The target is the Tox-REase-5 domain-containing protein from Actinomyces: MGIATVLGSARAQRYEEQVTGVPIKHSYIVNGVEFDGYNGFALVDAKGPGYDPLIKGDWSREPKSTPRKVDPVTGKVTPKKKGLIETAEDQVEAVRATGTDTPIQWHIAEKDTFDTLREKQYWGEFPVEIELIHTPPN
The starting binder, a 77-residue minibinder, is: DSELLKEILRISKLLIEAIEKGDKKAARKYARELKRLFRKFRRENSREYVIKVTKKYGAEFQYALGYAMNGPAYIIR

Backbone model:
């Protein structure tokens, strides 16, 4: 499966298009927060292949938000990145701030990732407002 | 495509044009009409078909629907 890393990037792009019907370069912005699309019923986010290796073992390490960092020798800046939980929380708040009940769906390509997120949701560690859907890649 | 879908697509284009012109009165009018028509479309068709249609007609249509159904806080890019 080493070859899948290169093809996995292309597979991730196809997966987002599968879920939303639009090219990856488009984003939907609600109160400054990005979503992958709107399917007529819900705001949609697509989590393509590649998450299973990141979440195996200790969920608390991945995918977590990472802080902005500056290399003390080179001065190189690594920008802040949001993990899955912060992303989900920001999406829920963005919709709440509109005063609407617009549903949010996350389509998850990989079964183990889906099961992990669903378990986190059951235990209150992932927002209940987000409908998790296991949507295998085509 | 049904006559209802043809009307939905027509109103969605008018909504986008009104938003792009900054014509708030027209945008509000078209958004209200689009919302009414699309709710009817959702009642009269399967969920699967409605989703297929929104994917088929792409980003501009999805933006118009998001704006109409959920309010003007929806922005592309």
């Amino acid at each position: 499966m080493g070859i899948a890393t290169v093809l996995g990037s292309a597979r991730a792009q196809r997966y987002e298009e599968q879920v939303t019907g639009v090219p990856i370069k488009h984003s939907y912005i609600v109160n400054g927060v990005e979503f992958d699309g709107y399917n007529g019923f819900a705001l949609v986010d697509a989590k393509g292949p590649g998450y299973d290796p990141l979440i195996k073992g200790d969920w608390s390490r991945e995918p977590k938000s990472t802080p902005r960092k500056v290399d003390p020798v080179t001065g190189k800046v690594t920008p802040k990145k949001k993990g899955l939980i912060e992303t989900a929380e920001d999406q829920v708040e963005a919709v709440r701030a509109t005063g609407t009940d617009t549903p949010i769906q996350w389509h998850i390509a990989e079964k183990d990732t889906f099961d992990t997120l669903r378990e986190k949701q059951y235990w209150g560690e992932f927002p209940v407002e987000i409908e998790l859907i296991h949507t295998p890649p085509n | 495509d049904s006559e209802l879908l043809k009307e939905i697509l027509r109103i969605s284009k008018l909504l986008i044009e009104a938003i792009e012109k900054g014509d708030k009165k027209a945008a509000r009018k078209y958004a209200r009409e689009l919302k009414r028509l699309f709710r009817k479309f959702r009642r009269e068709n399967s969920r699967e078909y409605v989703i297929k249609v929104t994917k088929k007609y792409g980003a501009e249509f999805q933006y118009a629907l998001g704006y109409a159904m959920n309010g003007p806080a929806y922005i592309i890019r």

Every structure and every outcome described here comes from computation, not from an assay, so whether any of these designs binds in reality is unknown.

The target site combines a strand, S27 to V30, with the loop before it (G21, V22, I24, K25, H26), the end of a helix (Q18 to T20), the stretch from G37 to F41, and L43, T98, T100, T102 and Q105. Most of it is greasy or aromatic surface edged by exposed backbone. In the starting model, the binder's helices 2 and 3 cover target N39, G40 and F41: R42 hydrogen-bonds to the backbone of G40, while R47, V50 and I51 press against F41. T54 and K55 reach the backbones of N39 and Q18. Helix 4 lies over Y28 and Y38, with Q62 hydrogen-bonding to the backbones of T20 and Y38. The binder's terminal strand pairs with the target's strand, backbone to backbone, through I75 and R77.

The first design carries one substitution, A59G, in helix 4. It is expected to bind about as well as the starting design, which stays the reference. A59 sits against target V22 and H26, and its backbone hydrogen-bonds to Y28; G59 keeps only a light touch on V22. The side chain lost is a single methyl group, which may be why so little changes.

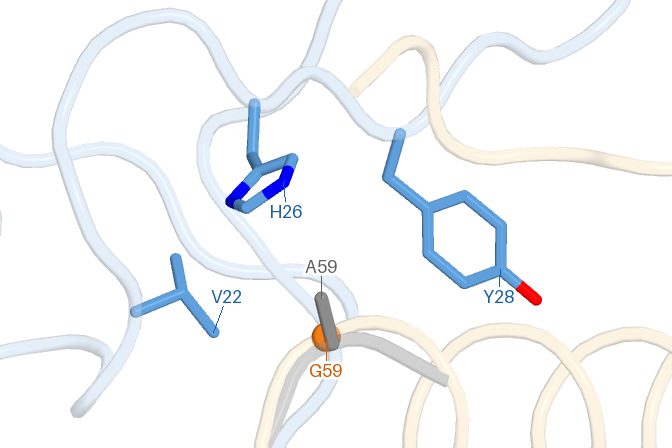
A59G, with the old side chain in gray, the new one in orange and target residues V22, H26 and Y28 in blue. Throughout, dashed lines are the polar contacts of just the one model drawn; the text goes by what most predictions agree on, which may be fewer bonds.

Next comes R42E, in helix 2. This design is expected to be a weaker binder, so the starting design remains the best. R42 lies along target F41 and hydrogen-bonds to the backbone of G40. E42 still touches F41 but loses that hydrogen bond, and its charge is reversed; the lost bond probably accounts for at least part of the drop.

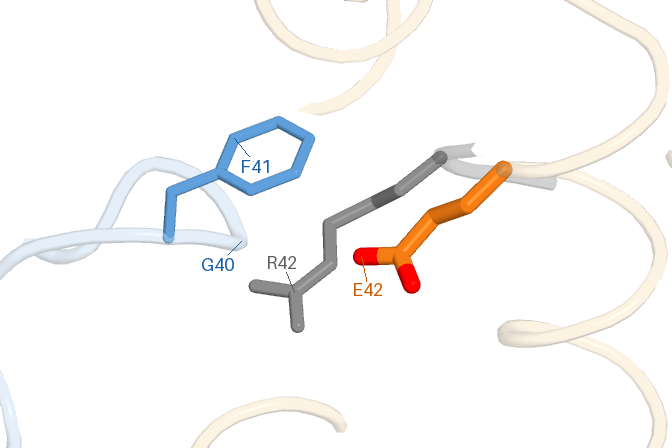
R42E beside target residues G40 and F41.

The third design joins two substitutions, F38L in helix 2 and I75V in the strand. It is expected to be a weaker binder and is not carried forward. F38 covers target G40, and I75 pairs with I29 through its backbone. The model gives no trustworthy placement for the variant, so its new contacts cannot be read, nor can the loss be assigned to either change.

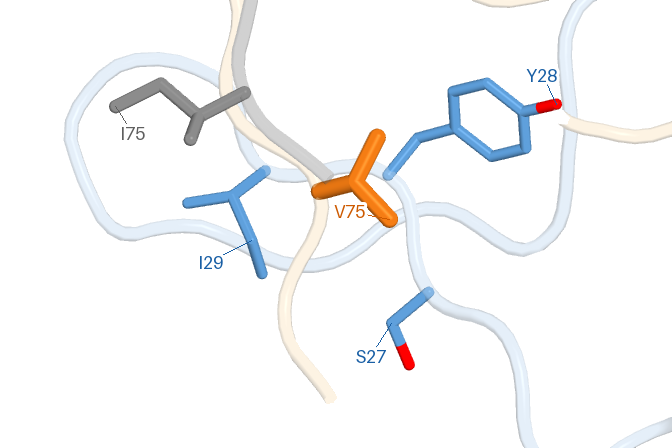
I75V laid onto the earlier design's pose, near target residues S27, Y28 and I29.

I75F/I76V changes two neighbors in the strand. The pair is expected to be a stronger binder than the starting design, and it becomes the best design so far. Oddly, the altered residues show less contact than before: F75 only grazes target I29, without the backbone pairing of I75, and V76 has no lasting contact. The gains appear next door, where Y74 now rests on T98 and hydrogen-bonds to T100 and T102. Which substitution matters more is unresolved.

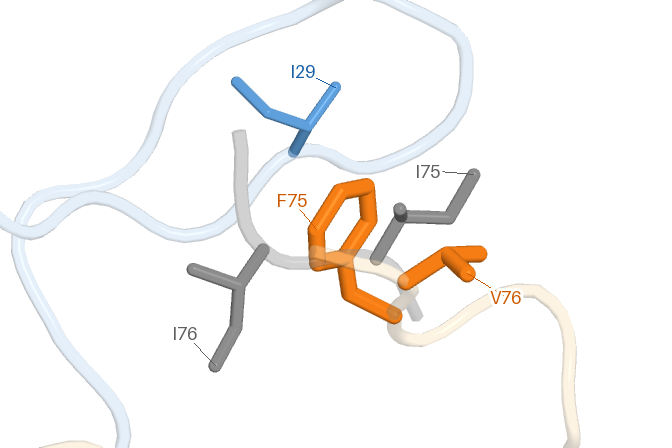
I75F and I76V near target residue I29, with the old binder laid onto the new pose.

On that background, Q62Y alters the middle of helix 4. It is expected to be a much weaker binder, and the I75F/I76V design stays in place. Q62 hydrogen-bonds through its side chain to the backbones of T20 and Y38. Y62 instead lies against V22 and H26, and neighboring contacts go too, including the hydrogen bonds from Y63 to the backbone of S27 and from N70 to Y38. A bulky aromatic ring seems a poor substitute for a slim amide here.

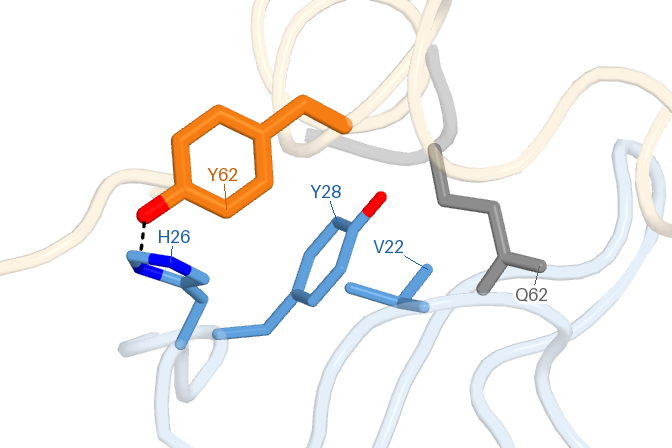
Q62Y near target residues V22, H26 and Y28, with the old binder laid onto the new pose.

Y63L/G66Y makes two changes in helix 4. The result is expected to be a stronger binder and becomes the best design so far. L63 keeps its contact with target Y28 but gives up the hydrogen bond Y63 made to the backbone of S27. At 66, glycine barely reaches Y38, whereas Y66 covers V30, Y38 and L43. That new greasy, aromatic contact is a plausible source of the gain, though the two changes are not separated. Y74 loses its contacts with L43, T98 and T100.

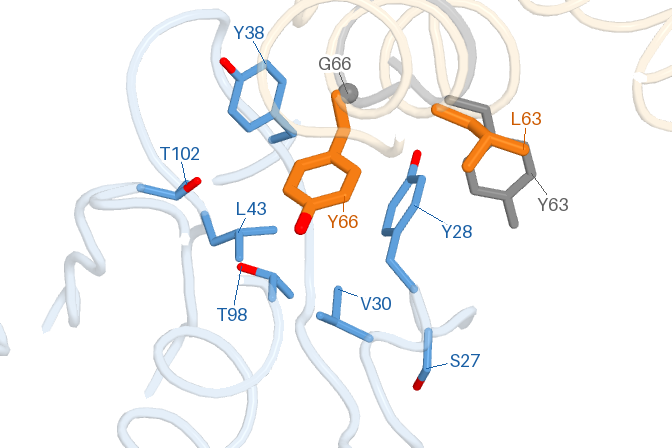
Y63L and G66Y among target residues S27, Y28, V30, Y38, L43, T98 and T102.

Q62W returns to position 62. This design is expected to be a much weaker binder, and Y63L/G66Y is retained. W62 touches V22, Y28, G37 and Y38, a broad surface, yet it makes none of glutamine's hydrogen bonds to T20, Y28 and Y38. As with tyrosine, added ring surface does not appear to repay the lost polar contacts.

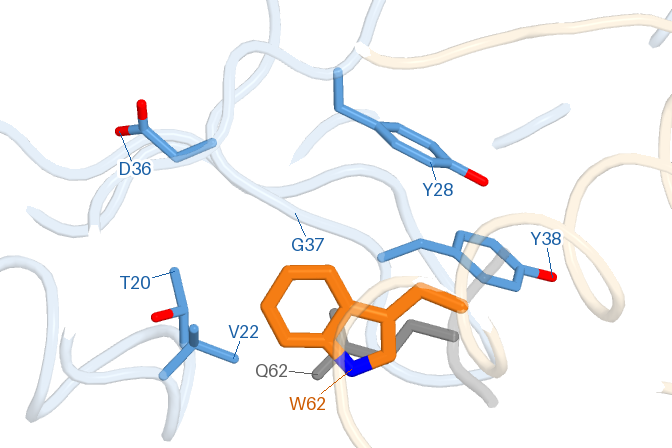
Q62W among target residues T20, V22, Y28, D36, G37 and Y38.

R42T/M69V pairs a helix 2 change with one in helix 4. It is expected to be a weaker binder, and the best design so far is unchanged. T42 still meets F41 but, like E42 earlier, lacks arginine's hydrogen bond to the backbone of G40. Residue 69 merely grazes Y38 either way. The shorter side chain at 42 is the likelier culprit, although the pair was not split.

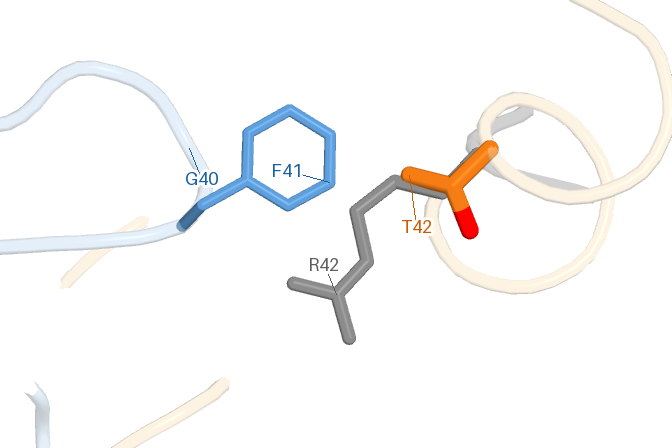
R42T beside target residues G40 and F41.

L63Y/N70G, both in helix 4, follows. The design is expected to be a weaker binder and is set aside. Y63 covers Y28 much as L63 does. N70, however, hydrogen-bonds to target Y38 and T102, and glycine, with no side chain, cannot; it only brushes T98, T100 and T102. That loss probably contributes, but the tyrosine's share is unknown.

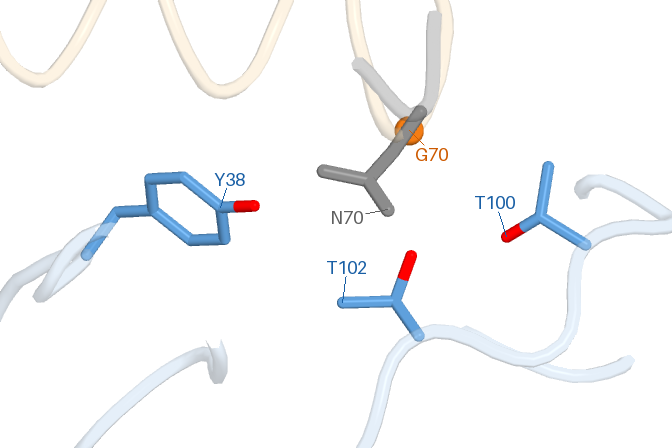
N70G near target residues Y38, T100 and T102.

R47D/Y74L joins helix 3 and the strand. It is expected to be a weaker binder, so nothing carries over. D47 still touches F41, as R47 does. L74 gains contact with Y28, I29 and V30, and backbone pairing appears from F75 to I29 and from R77 to S27, while L63 loses Y28. On balance the contacts do not explain the result.

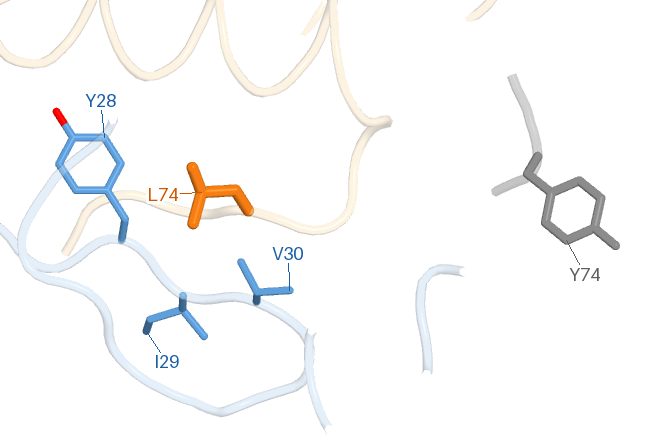
Y74L near target residues Y28, I29 and V30, with the old binder laid onto the new pose.

Y74E changes the same strand position alone. It is expected to be a stronger binder and becomes the best design so far. Y74 has no lasting contact in the preceding design; E74 pairs with I29 backbone to backbone and lies against it, and R77 gains contact with I24. Q62 loses its hydrogen bond to Y28 but keeps those to the target backbone. The added strand pairing may be what helps.

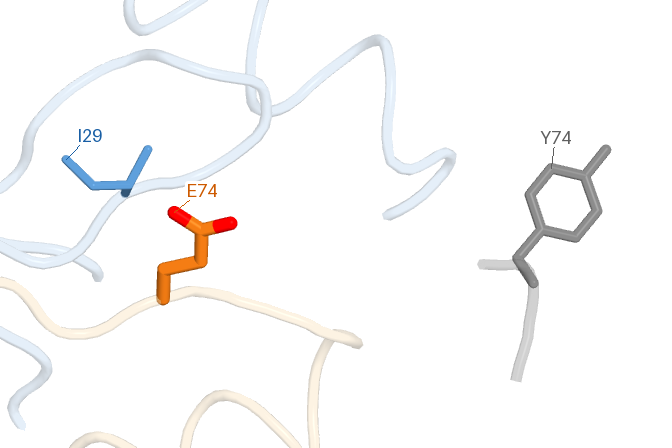
Y74E near target residue I29, with the old binder laid onto the new pose.

R77L alters the binder's last residue. This one is expected to be a weaker binder, and the Y74E design stands. R77 lies against I24; L77 loses that contact and only skims M1. A59 gains H26 and Q62 regains Y28, apparently without making up the difference. The shorter, uncharged side chain seems less able to serve this spot.

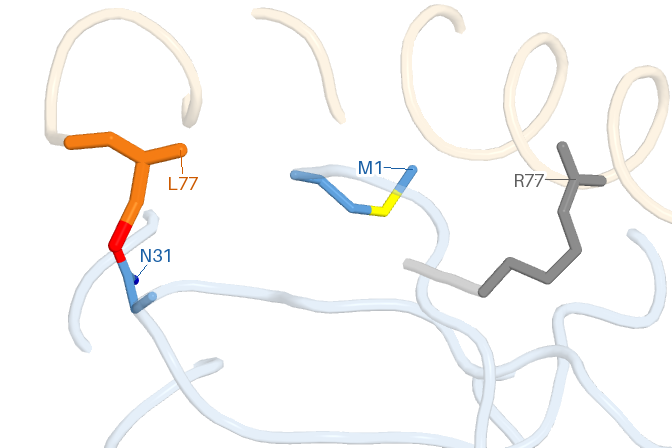
R77L near target residues M1 and N31, with the old binder laid onto the new pose.

Y66A/F75Y changes helix 4 and the strand together. It is expected to be a much weaker binder and is not kept. A66 holds on to Y38 but loses V30 and L43, while Y75 touches H26 and Y28 just as F75 does. The smaller side chain at 66 is the more likely cause, though the pairing leaves this open.

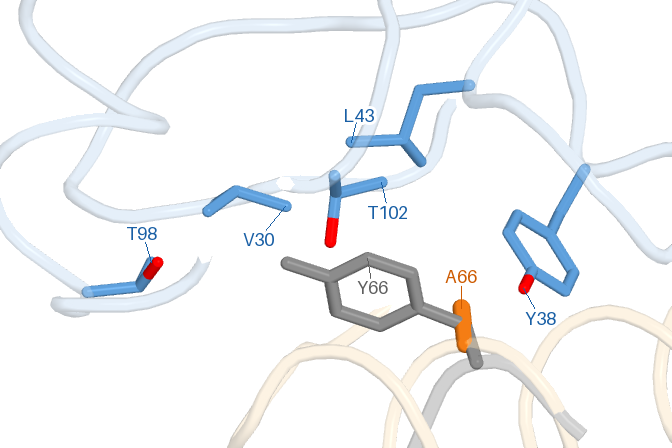
Y66A among target residues V30, Y38, L43, T98 and T102.

A59M puts a longer side chain at position 59. The design is expected to be a weaker binder, and the best so far holds. M59 adds H26 to the contact with V22 and keeps the backbone hydrogen bond to Y28. Meanwhile E74 loses its packing on I29, F75 its contact with H26, and R77 its contact with I24. The extra bulk may disturb the neighboring strand.

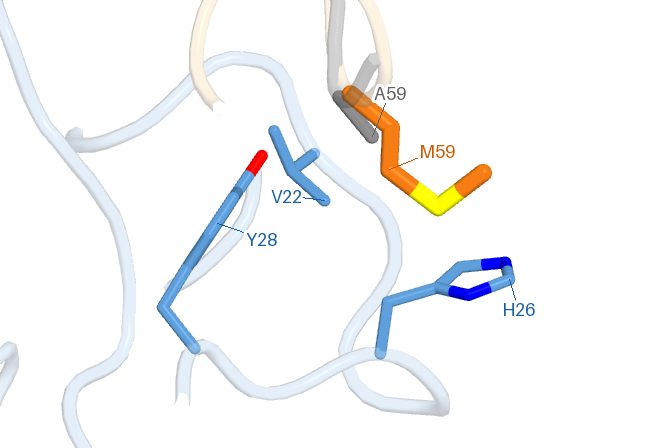
A59M near target residues V22, H26 and Y28.

I51F enlarges a helix 3 side chain. It is expected to be a weaker binder, leaving the best design so far as it was. Both I51 and F51 cover N39 and F41; the one listed loss is R77's contact with I24. Those contacts hardly account for the drop, though a larger ring may simply fit less well.

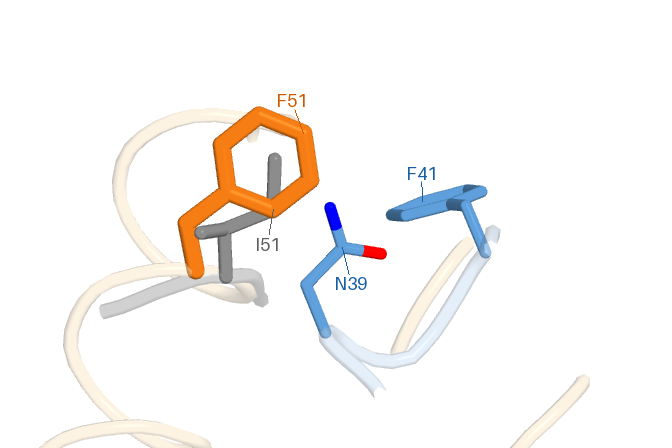
I51F beside target residues N39 and F41.

The last design, N70Q/F75K, changes helix 4 and the strand. It is expected to be a much weaker binder and is not adopted. Q70 hydrogen-bonds to T100 and T102 but no longer to Y38. K75 gives up F75's contacts with H26 and Y28 and barely meets S27. Replacing a greasy ring with a charged chain plausibly hurts, but the two effects cannot be separated.

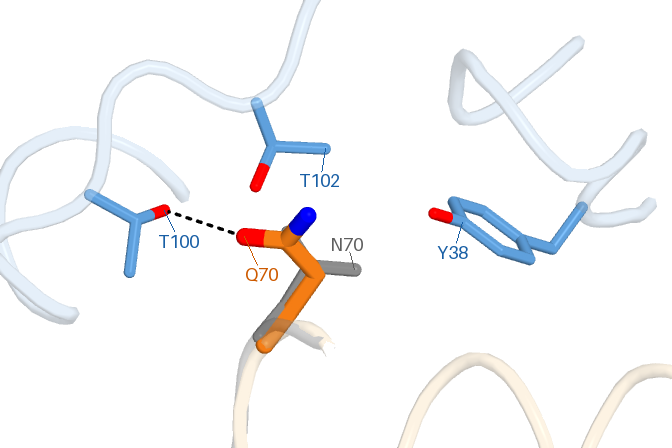
N70Q near target residues Y38, T100 and T102.

The best design overall is therefore the one completed by Y74E, which carries Y63L, G66Y, Y74E, I75F and I76V and is predicted to bind much more strongly than the starting design: DSELLKEILRISKLLIEAIEKGDKKAARKYARELKRLFRKFRRENSREYVIKVTKKYGAEFQLALYYAMNGPAEFVR

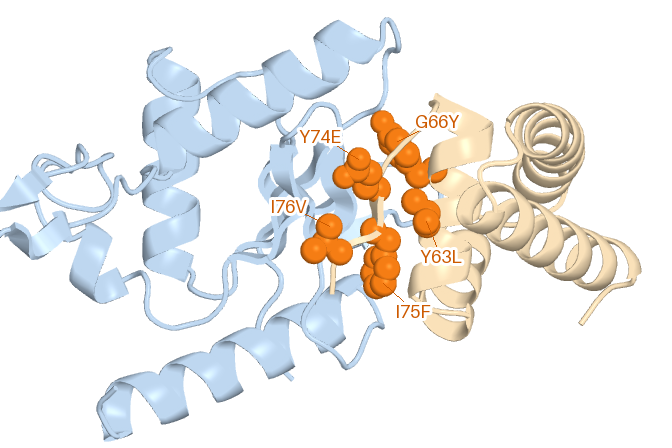
The whole final complex, with the target in pale blue, the binder in pale orange and the side chains that differ from the start as orange spheres.

The predictions favor a binder that satisfies this target's exposed backbone and also covers its greasy patches. Position 62 gives the clearest lesson: keep glutamine for the backbones of T20 and Y38, since tyrosine and tryptophan are each predicted to be much worse. Arginine at 42 suits the backbone of G40; glutamate alone, and threonine in a pair, both lose ground. Position 59 should stay small, with glycine tolerated in the starting design and methionine disfavored. I51 is better left as isoleucine beside N39 and F41.

Around V30, Y38 and L43, a large aromatic at 66 looks valuable, and leucine at 63 is adequate against Y28, though both were judged only in pairs. Asparagine at 70 is the safest choice near Y38 and T102, with the same caution. In the strand, glutamate at 74 is favored over tyrosine, phenylalanine at 75 suits H26 and Y28 better than lysine appears to, and arginine at 77 is preferred over leucine beside I24. What to avoid is trading a well-placed hydrogen bond for bulk, or judging a change by its number of contacts alone.